Scientist: The surface we want covered is a patch of helices, strands and loops, mostly toward the C-terminal end of a response regulator receiver domain-containing protein from Dyadobacter.

The target is MNSDLLPPSARLTESGEFRSKTSGNKEVYLVDDNADYRNLARRIFTEFLPEYKLQVFERGQALYQHLMLVSANTYKGRMPGLILLDLEMPGIDGLNLLKLIRQRLNTKNIPWKTLPVIILTNDTSNDQAVNCYNAGATSVISKPSDLKEQTEMFEVICRYWLGHHMPY

Our starting minibinder is MSEEEKEEEEFEEEVEEAKRKGPFGIVLISQIKDQLPPEKLKEEEKQSEEYIKYFVRIRLWKRRNR

Predicted complex (target, then binder):
């Protein structure tokens, strides 16, 4: 569903109450080492969220290498508007990747400190959630196992963080 | 009760139900609030409530437009 098609009551009453530097950007990055989950996400975006562009990464190192290219002054492509990080991955895990994004990527023309970075996790431990929030996570969300709820999660996250009614 | 009052009451009931279940099963902020600095808690609690309200608005819109 396109955010422009939301009913006025869902869109207009919340207009201007949210601020995001990434508002209007339709680029979504997903990092998850599970091929089935990446394929599920691709299917959901193709079928239900075609207005958003999903780019998937198999490993944290691949995403970080890409973000270093995005942060370069010579980069002319589009930056991500939203990053979804799986928490548990081999190599650079989601918590460490989040720390790198918030602490090591700090070029002035890219809002790395305010860019929405959401941790998706199967790990429900409070200690991990505290670590993620302290490292600068925008949100920590337990992955739904149900397809309907997984679709709703992506829909809400994308519309909330990348929708029209989140102007600066 | 007017139609607007009925719709608002339904919205508030759905918000309270979603707060108990958590959108997408999430209750992580409420489970850890004692372990976060107070200023971070205010921001996270407000953001969480905004998520829940947005989720409920979309869900109710879909019911009406089936």

Colleague: Every structure and outcome here is a computed prediction, not a laboratory measurement. We compare each variant with the parent sequence, the best design so far.

Scientist: The starting binder has no reliable pose, so no contacts to go on. Should I expect Q35N in its second helix, with E44D and Q47E in its third, to change binding?

Colleague: Yes, for the worse, the prediction says. There is still no reliable pose to explain why.

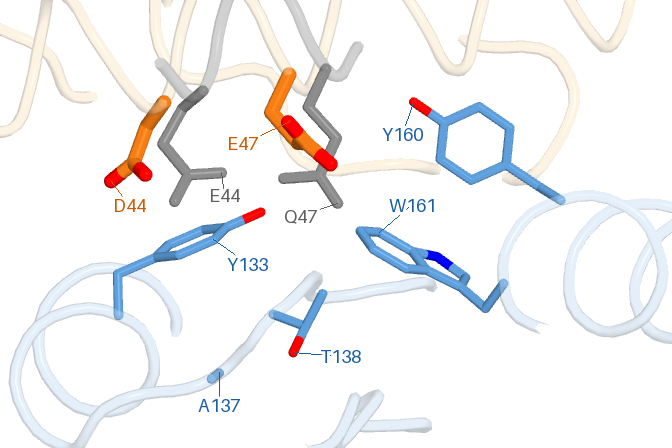
Q47E and E44D near target Tyr133, Tyr160 and Trp161, with old side chains gray, new ones orange and target residues blue. These views use one predicted model apiece and draw its polar contacts as dashes; the text counts only contacts that most of the models share.

Scientist: How would you categorise G25A, in a binder loop, again without known contacts?

Colleague: Affinity-enhancing, as modelled, so it enters the parent sequence. The binder now settles into a pose, though Ala25 makes no lasting contact. Replacing flexible glycine may steady the loop.

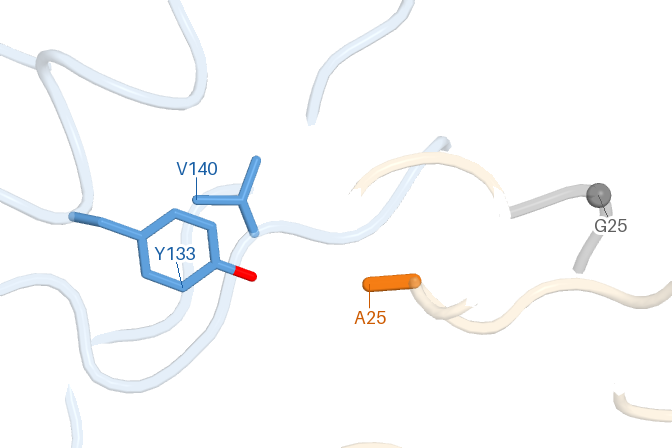
G25A near target Tyr133 and Val140, with the old binder laid onto the new pose.

Scientist: Arg57, in the binder's third helix, rests against target Met166. Would R57K improve our hit?

Colleague: No, it's predicted to be a lateral change. The pose shifts, Lys57 forms a salt bridge with target Glu17, and both it and binder Tyr54 meet target Phe18, for no net benefit.

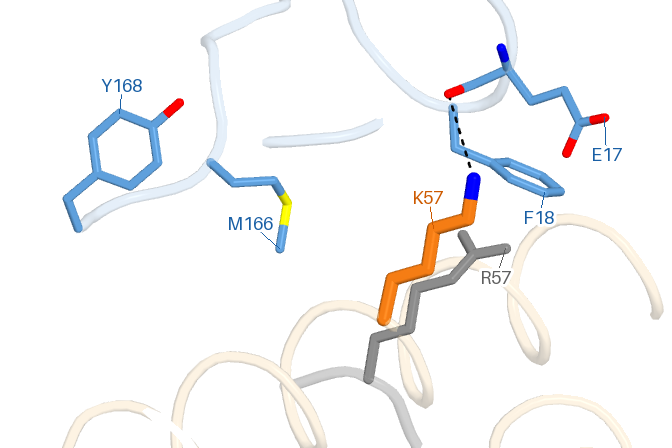
R57K with target Glu17, Phe18 and Met166.

Scientist: Can R57F, putting a ring at that Met166 contact, out-bind the parent sequence?

Colleague: No, it ties in the prediction. Phe57 keeps Met166 and adds target Met1, Leu6 and Phe18, while binder Ile58 loses target Val156. Position 57 seems permissive.

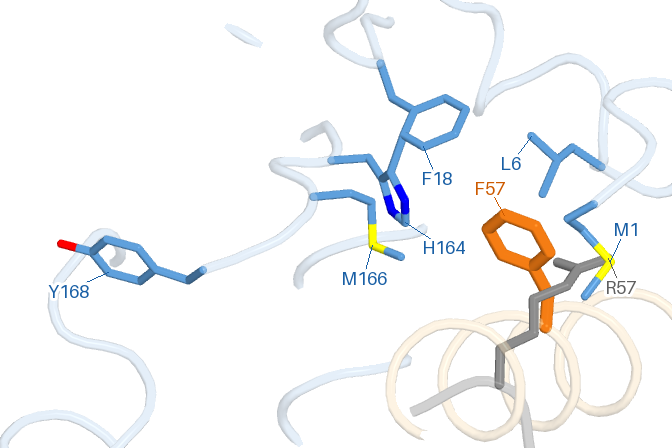
R57F with target Met1, Leu6, Phe18 and Met166.

Scientist: Further along that helix, Lys62 forms a salt bridge with target Glu155. Suppose we introduce K62F?

Colleague: Predicted binding weakens, and the pose becomes uncertain. Phenylalanine cannot pair with a carboxylate, which may explain it.

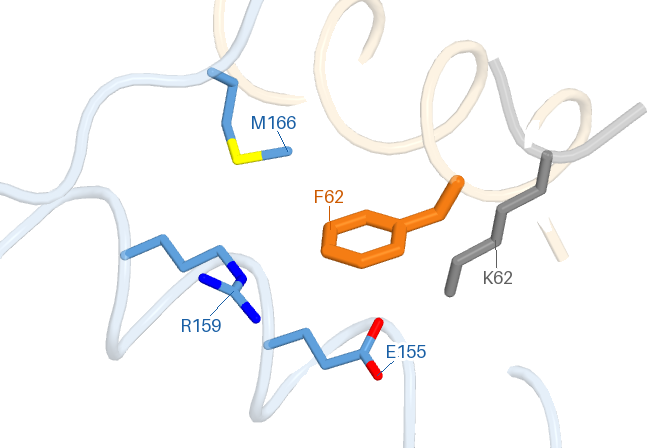
K62F with target Glu155, Arg159 and Met166.

Scientist: Binder Tyr51, mid-helix, hydrogen-bonds to target Ser139 and Trp161 and packs against them, Val156 and Tyr160. Should I expect Y51A to leave binding intact?

Colleague: Expect a change for the worse, with no dependable pose. Alanine lacks both the ring and the hydroxyl that presumably fit this partly polar pocket.

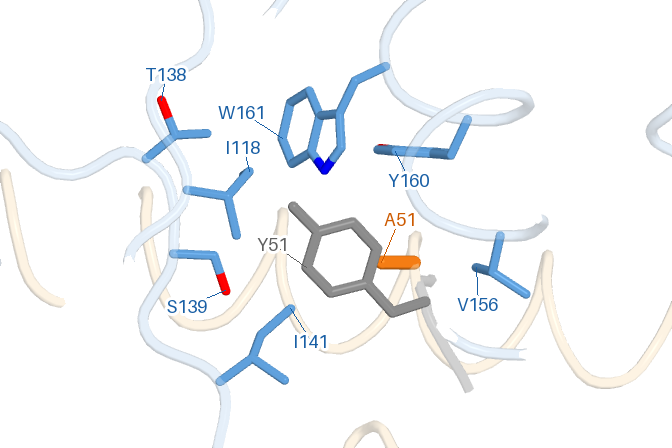
Y51A with target Ser139, Val156, Tyr160 and Trp161.

Scientist: Ile26, in the binder's second helix, has no consistent target contact. Where would you class I26A?

Colleague: As strongly affinity-enhancing in the prediction, and we keep it. Ala26 has no consistent contact either, but the pose moves. Binder Pro23 gains target Glu149, Leu28 gains Thr124, and Glu44 hydrogen-bonds to Tyr133, while Ile32 loses Asn126 and Gln47 loses Tyr160. Less bulk may let the binder seat differently.

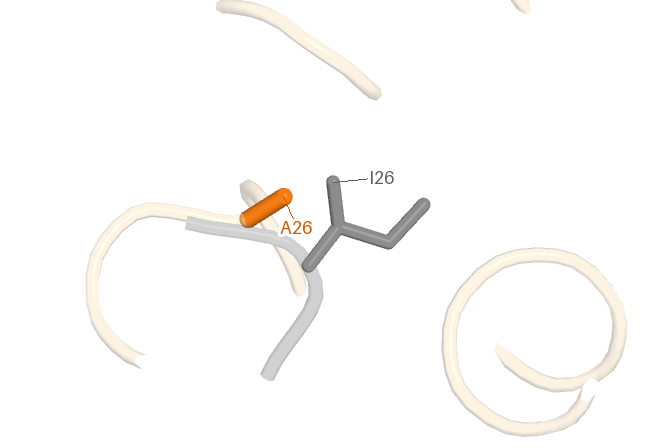
I26A, with no target residue close enough to draw.

Scientist: Binder loop residue Pro23 touches target Glu149 and Met153. In the third helix, Tyr54 touches Val156, Arg159 and Tyr160, while Leu60 has no regular partner. Would P23K, Y54V and L60F together be an improvement?

Colleague: No, a large predicted setback, leaving no trustworthy pose. Valine is short and a poor helix former, but we cannot single out one mutation.

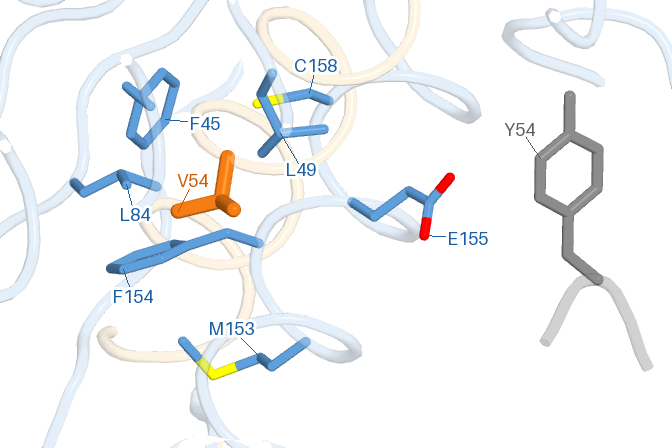
Y54V laid onto the earlier pose, with target residues including Met153, Phe154, Glu155 and Cys158.

Scientist: Gln47, in the binder's third helix, lies against target Trp161. Can Q47Y beat the parent sequence?

Colleague: No, the computed result is a tie. Tyr47 spreads over target Thr138, Tyr160 and Trp161, but binder Glu50 loses its hydrogen bond to Tyr160 and Tyr51 loses Ile141. Gains and losses may cancel.

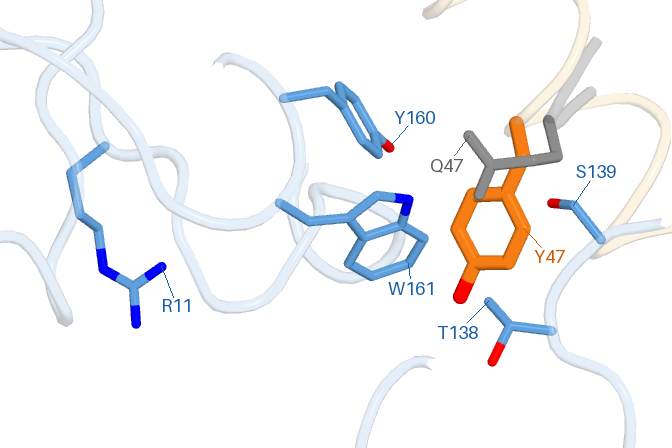
Q47Y with target Thr138, Tyr160 and Trp161.

Scientist: What happens with P23K alone, replacing the proline against target Glu149 and Met153?

Colleague: Probably little change in predicted binding. Lys23 finds no stable partner, but the pose shifts and binder Ala26 meets target Val140 and Ile141, with a backbone hydrogen bond to Val140. That may offset the loss, and suggests P23K alone doesn't explain the earlier triple variant.

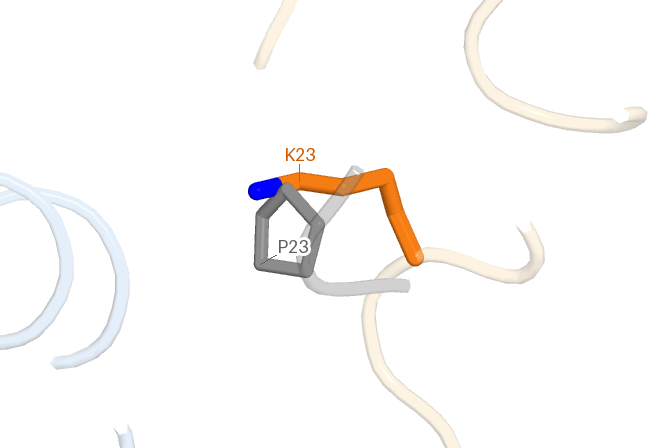
P23K with the old binder laid onto the new pose and no target residue close enough to draw.

Scientist: In the binder's third helix, Glu44 hydrogen-bonds to target Tyr133, Tyr54 covers Val156, Arg159 and Tyr160, and Ile58 touches Glu155, Val156, Arg159 and Met166. Should I expect E44A, Y54L and I58L to change binding?

Colleague: Yes, for the better, as modelled, and all three are carried forward. In a shifted pose, Ala44 still touches Tyr133, Leu54 keeps the tyrosine's partners, and Leu58 trades Val156 for Pro167. Alanine and leucine favor helices, which may help, but no single mutation can take the credit.

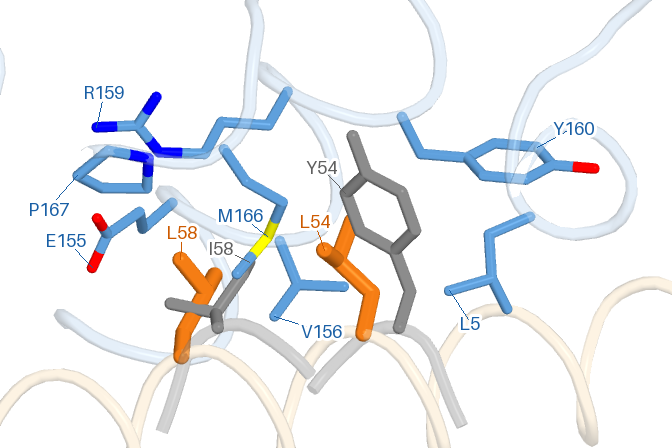
Y54L and I58L with target Val156, Arg159, Tyr160, Met166 and Pro167.

Scientist: Next door, binder Phe55 packs against target Glu152 and Val156. Which category is F55N?

Colleague: Sharply affinity-reducing, by prediction, with no settled pose. A small polar amide probably cannot cover Val156 as the ring does.

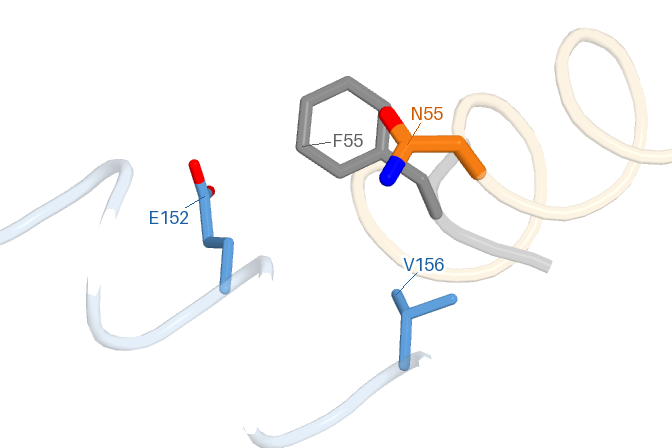
F55N laid onto the earlier pose, with target Glu152 and Val156.

Scientist: Binder loop residue Leu36 touches target Val130 and Tyr133, Ala44 touches Tyr133, and Leu54 lies on Val156, Arg159 and Tyr160. Would swapping in L36I, A44F and L54M improve things?

Colleague: No, it's a predicted setback. All three keep their partners and Met54 adds target Met166, so the contacts don't explain it.

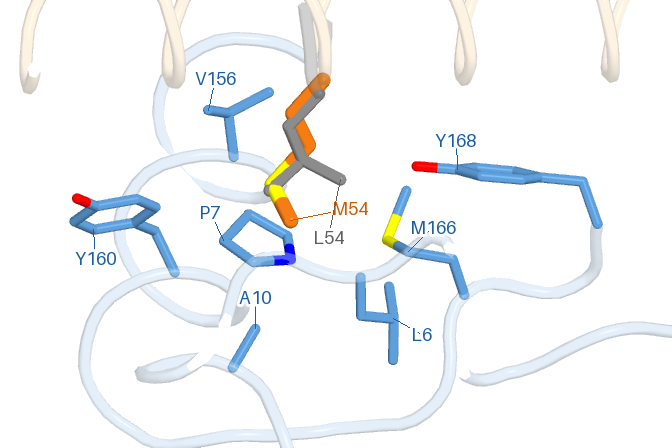
L54M with target residues including Val156, Tyr160 and Met166.

Scientist: Can L36D, at that same Val130 and Tyr133 contact, out-bind the parent sequence?

Colleague: No, it is predicted to fall short. Asp36 disengages, and binder Ile32 and Gln35 lose target Val130 too. A charge seems ill suited to this hydrophobic patch.

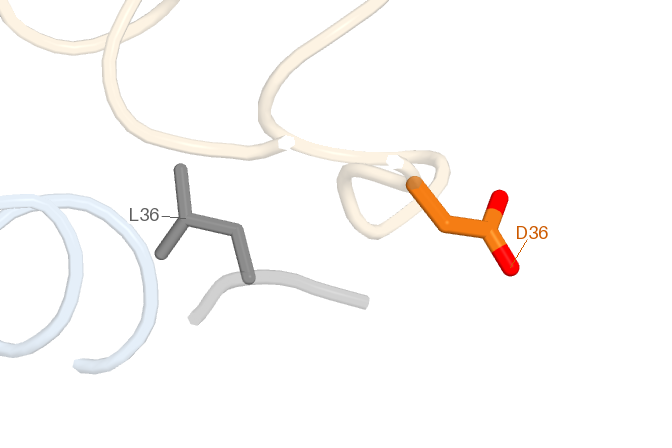
L36D with the old binder laid onto the new pose and no target residue close enough to draw.

Scientist: Suppose K62E reverses the binder's charge in the salt bridge to target Glu155?

Colleague: Modelled binding weakens. The bridge goes, and Glu62 sits near the like-charged target Glu152. Together with K62F, that suggests a positive charge is useful here.

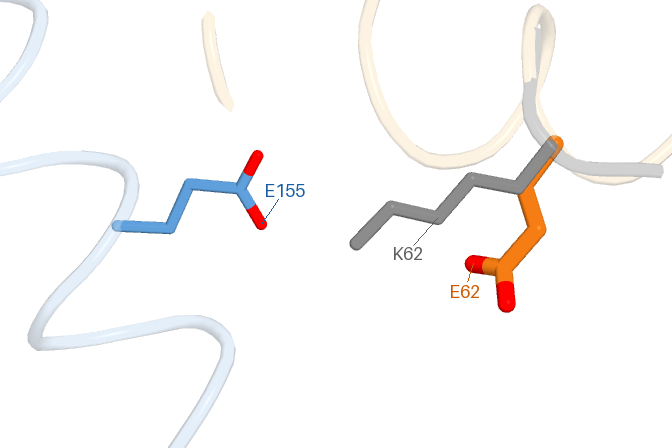
K62E with target Glu155.

Scientist: Binder Leu36 still touches target Val130 and Tyr133, Ala44 touches Tyr133, and Arg57 now meets Leu5 and Met166. Should I expect L36P, A44V and R57F to leave binding intact?

Colleague: Expect it to get much worse, with no credible pose. R57F was neutral in an earlier parent sequence, so suspicion falls on proline restricting the loop or valine straining the helix, though neither is isolated.

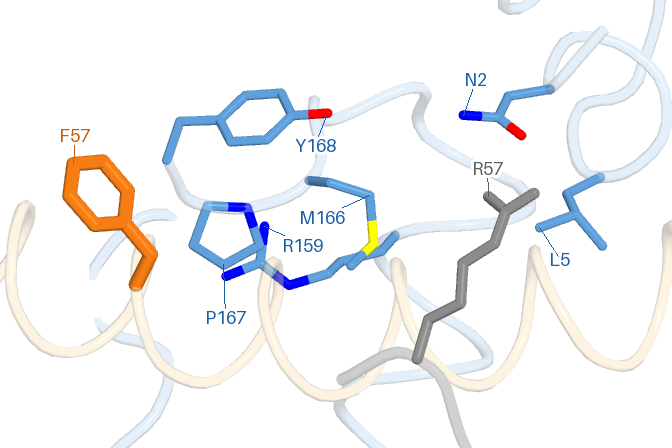
R57F laid onto the earlier pose, with target residues including Leu5, Met166 and Pro167.

Scientist: Lys53, in the binder's third helix, has no persistent partner on the target. How do you categorise K53Q?

Colleague: Affinity-neutral, as computed. Gln53 has none either, so this charge probably matters little.

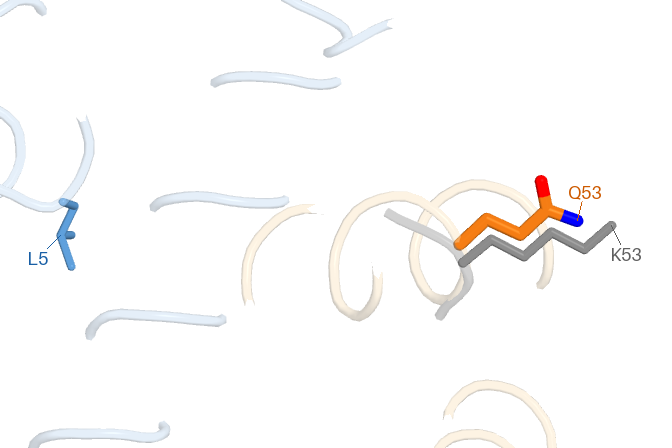
K53Q with target Leu5.

Scientist: Binder Gln47 now hydrogen-bonds to target Ser139 and lies against Trp161. Would Q47Y improve this parent sequence?

Colleague: Yes, a predicted improvement, and we keep it. Tyr47 again covers target Thr138, Tyr160 and Trp161, and binder Glu50 again loses its hydrogen bond. This time, though, Tyr51 keeps target Ile141, and binder Pro23 gains Ser142 and Pro144. The ring's value apparently depends on how the rest of the binder sits.

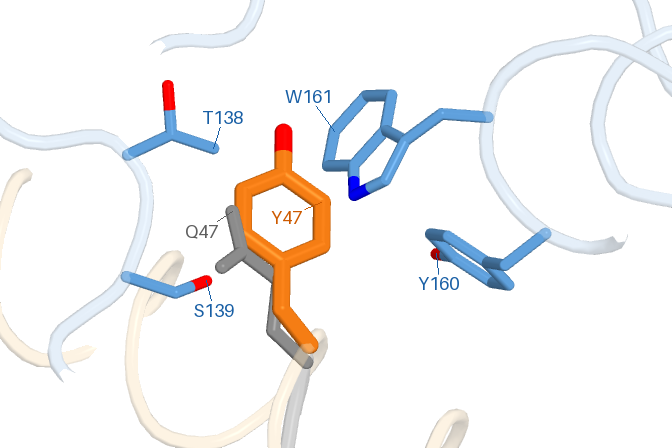
Q47Y with target Thr138, Ser139, Tyr160 and Trp161.

Scientist: Binder Pro23 now touches target Ser142, Pro144 and Met153, with a backbone hydrogen bond to Ser142. Can P23K out-bind the parent sequence?

Colleague: No, it falls far short in the prediction, and no clear pose remains. The mutation was tolerated earlier, but proline's rigid ring may matter more once the loop sits against the target's strand.

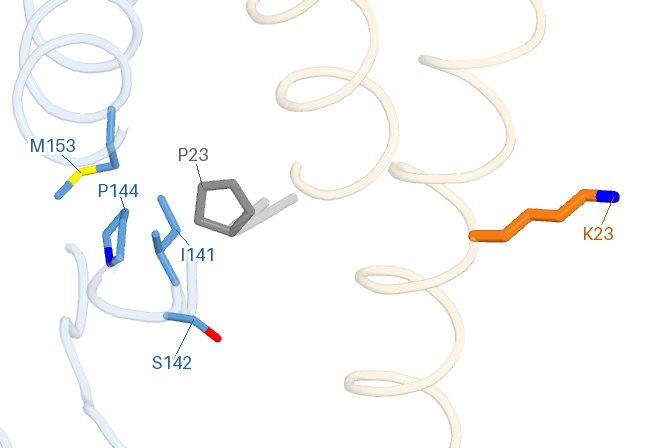
P23K laid onto the earlier pose, with target Ile141, Ser142, Pro144 and Met153.

Scientist: Which design comes out best overall?

Colleague: The one carrying G25A, I26A, E44A, Q47Y, Y54L and I58L. It has a confidently modelled interface and is predicted to bind far better than the start.

Its sequence is MSEEEKEEEEFEEEVEEAKRKGPFAAVLISQIKDQLPPEKLKEAEKYSEEYIKLFVRLRLWKRRNR

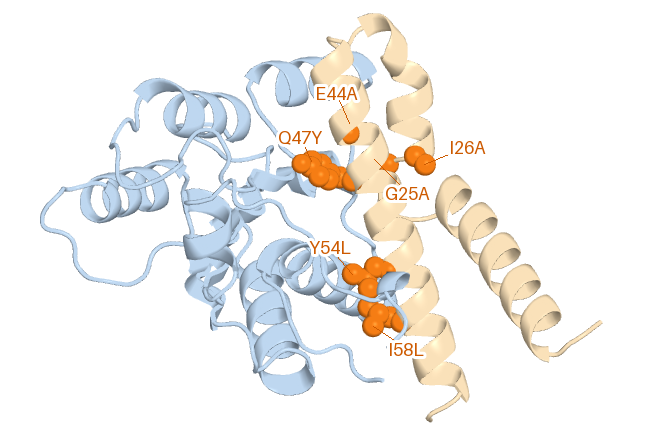
The final complex, with the target pale blue, the binder pale orange and side chains that differ from the start as orange spheres.

Scientist: So what does this target want from a binder?

Colleague: The predictions favor aromatic and hydrophobic side chains along the binder's third helix: Tyr51 in the pocket by target Ser139 and Trp161, Phe55 over Val156, and, in this background, Tyr47 against Tyr160 and Trp161. Leu54, Leu58 and Ala44 fit well, though they were only introduced together.

At the edges, they favor binder Leu36 on target Val130 and Tyr133, a positive Lys62 facing Glu155, and Pro23 against Ser142, with alanines at 25 and 26 probably helping indirectly. Binder positions 53 and 57 look tolerant. The predictions argue against shrinking the rings at 51 or 55, putting an acid at 36 or 62, and replacing Pro23 with lysine once its loop is seated.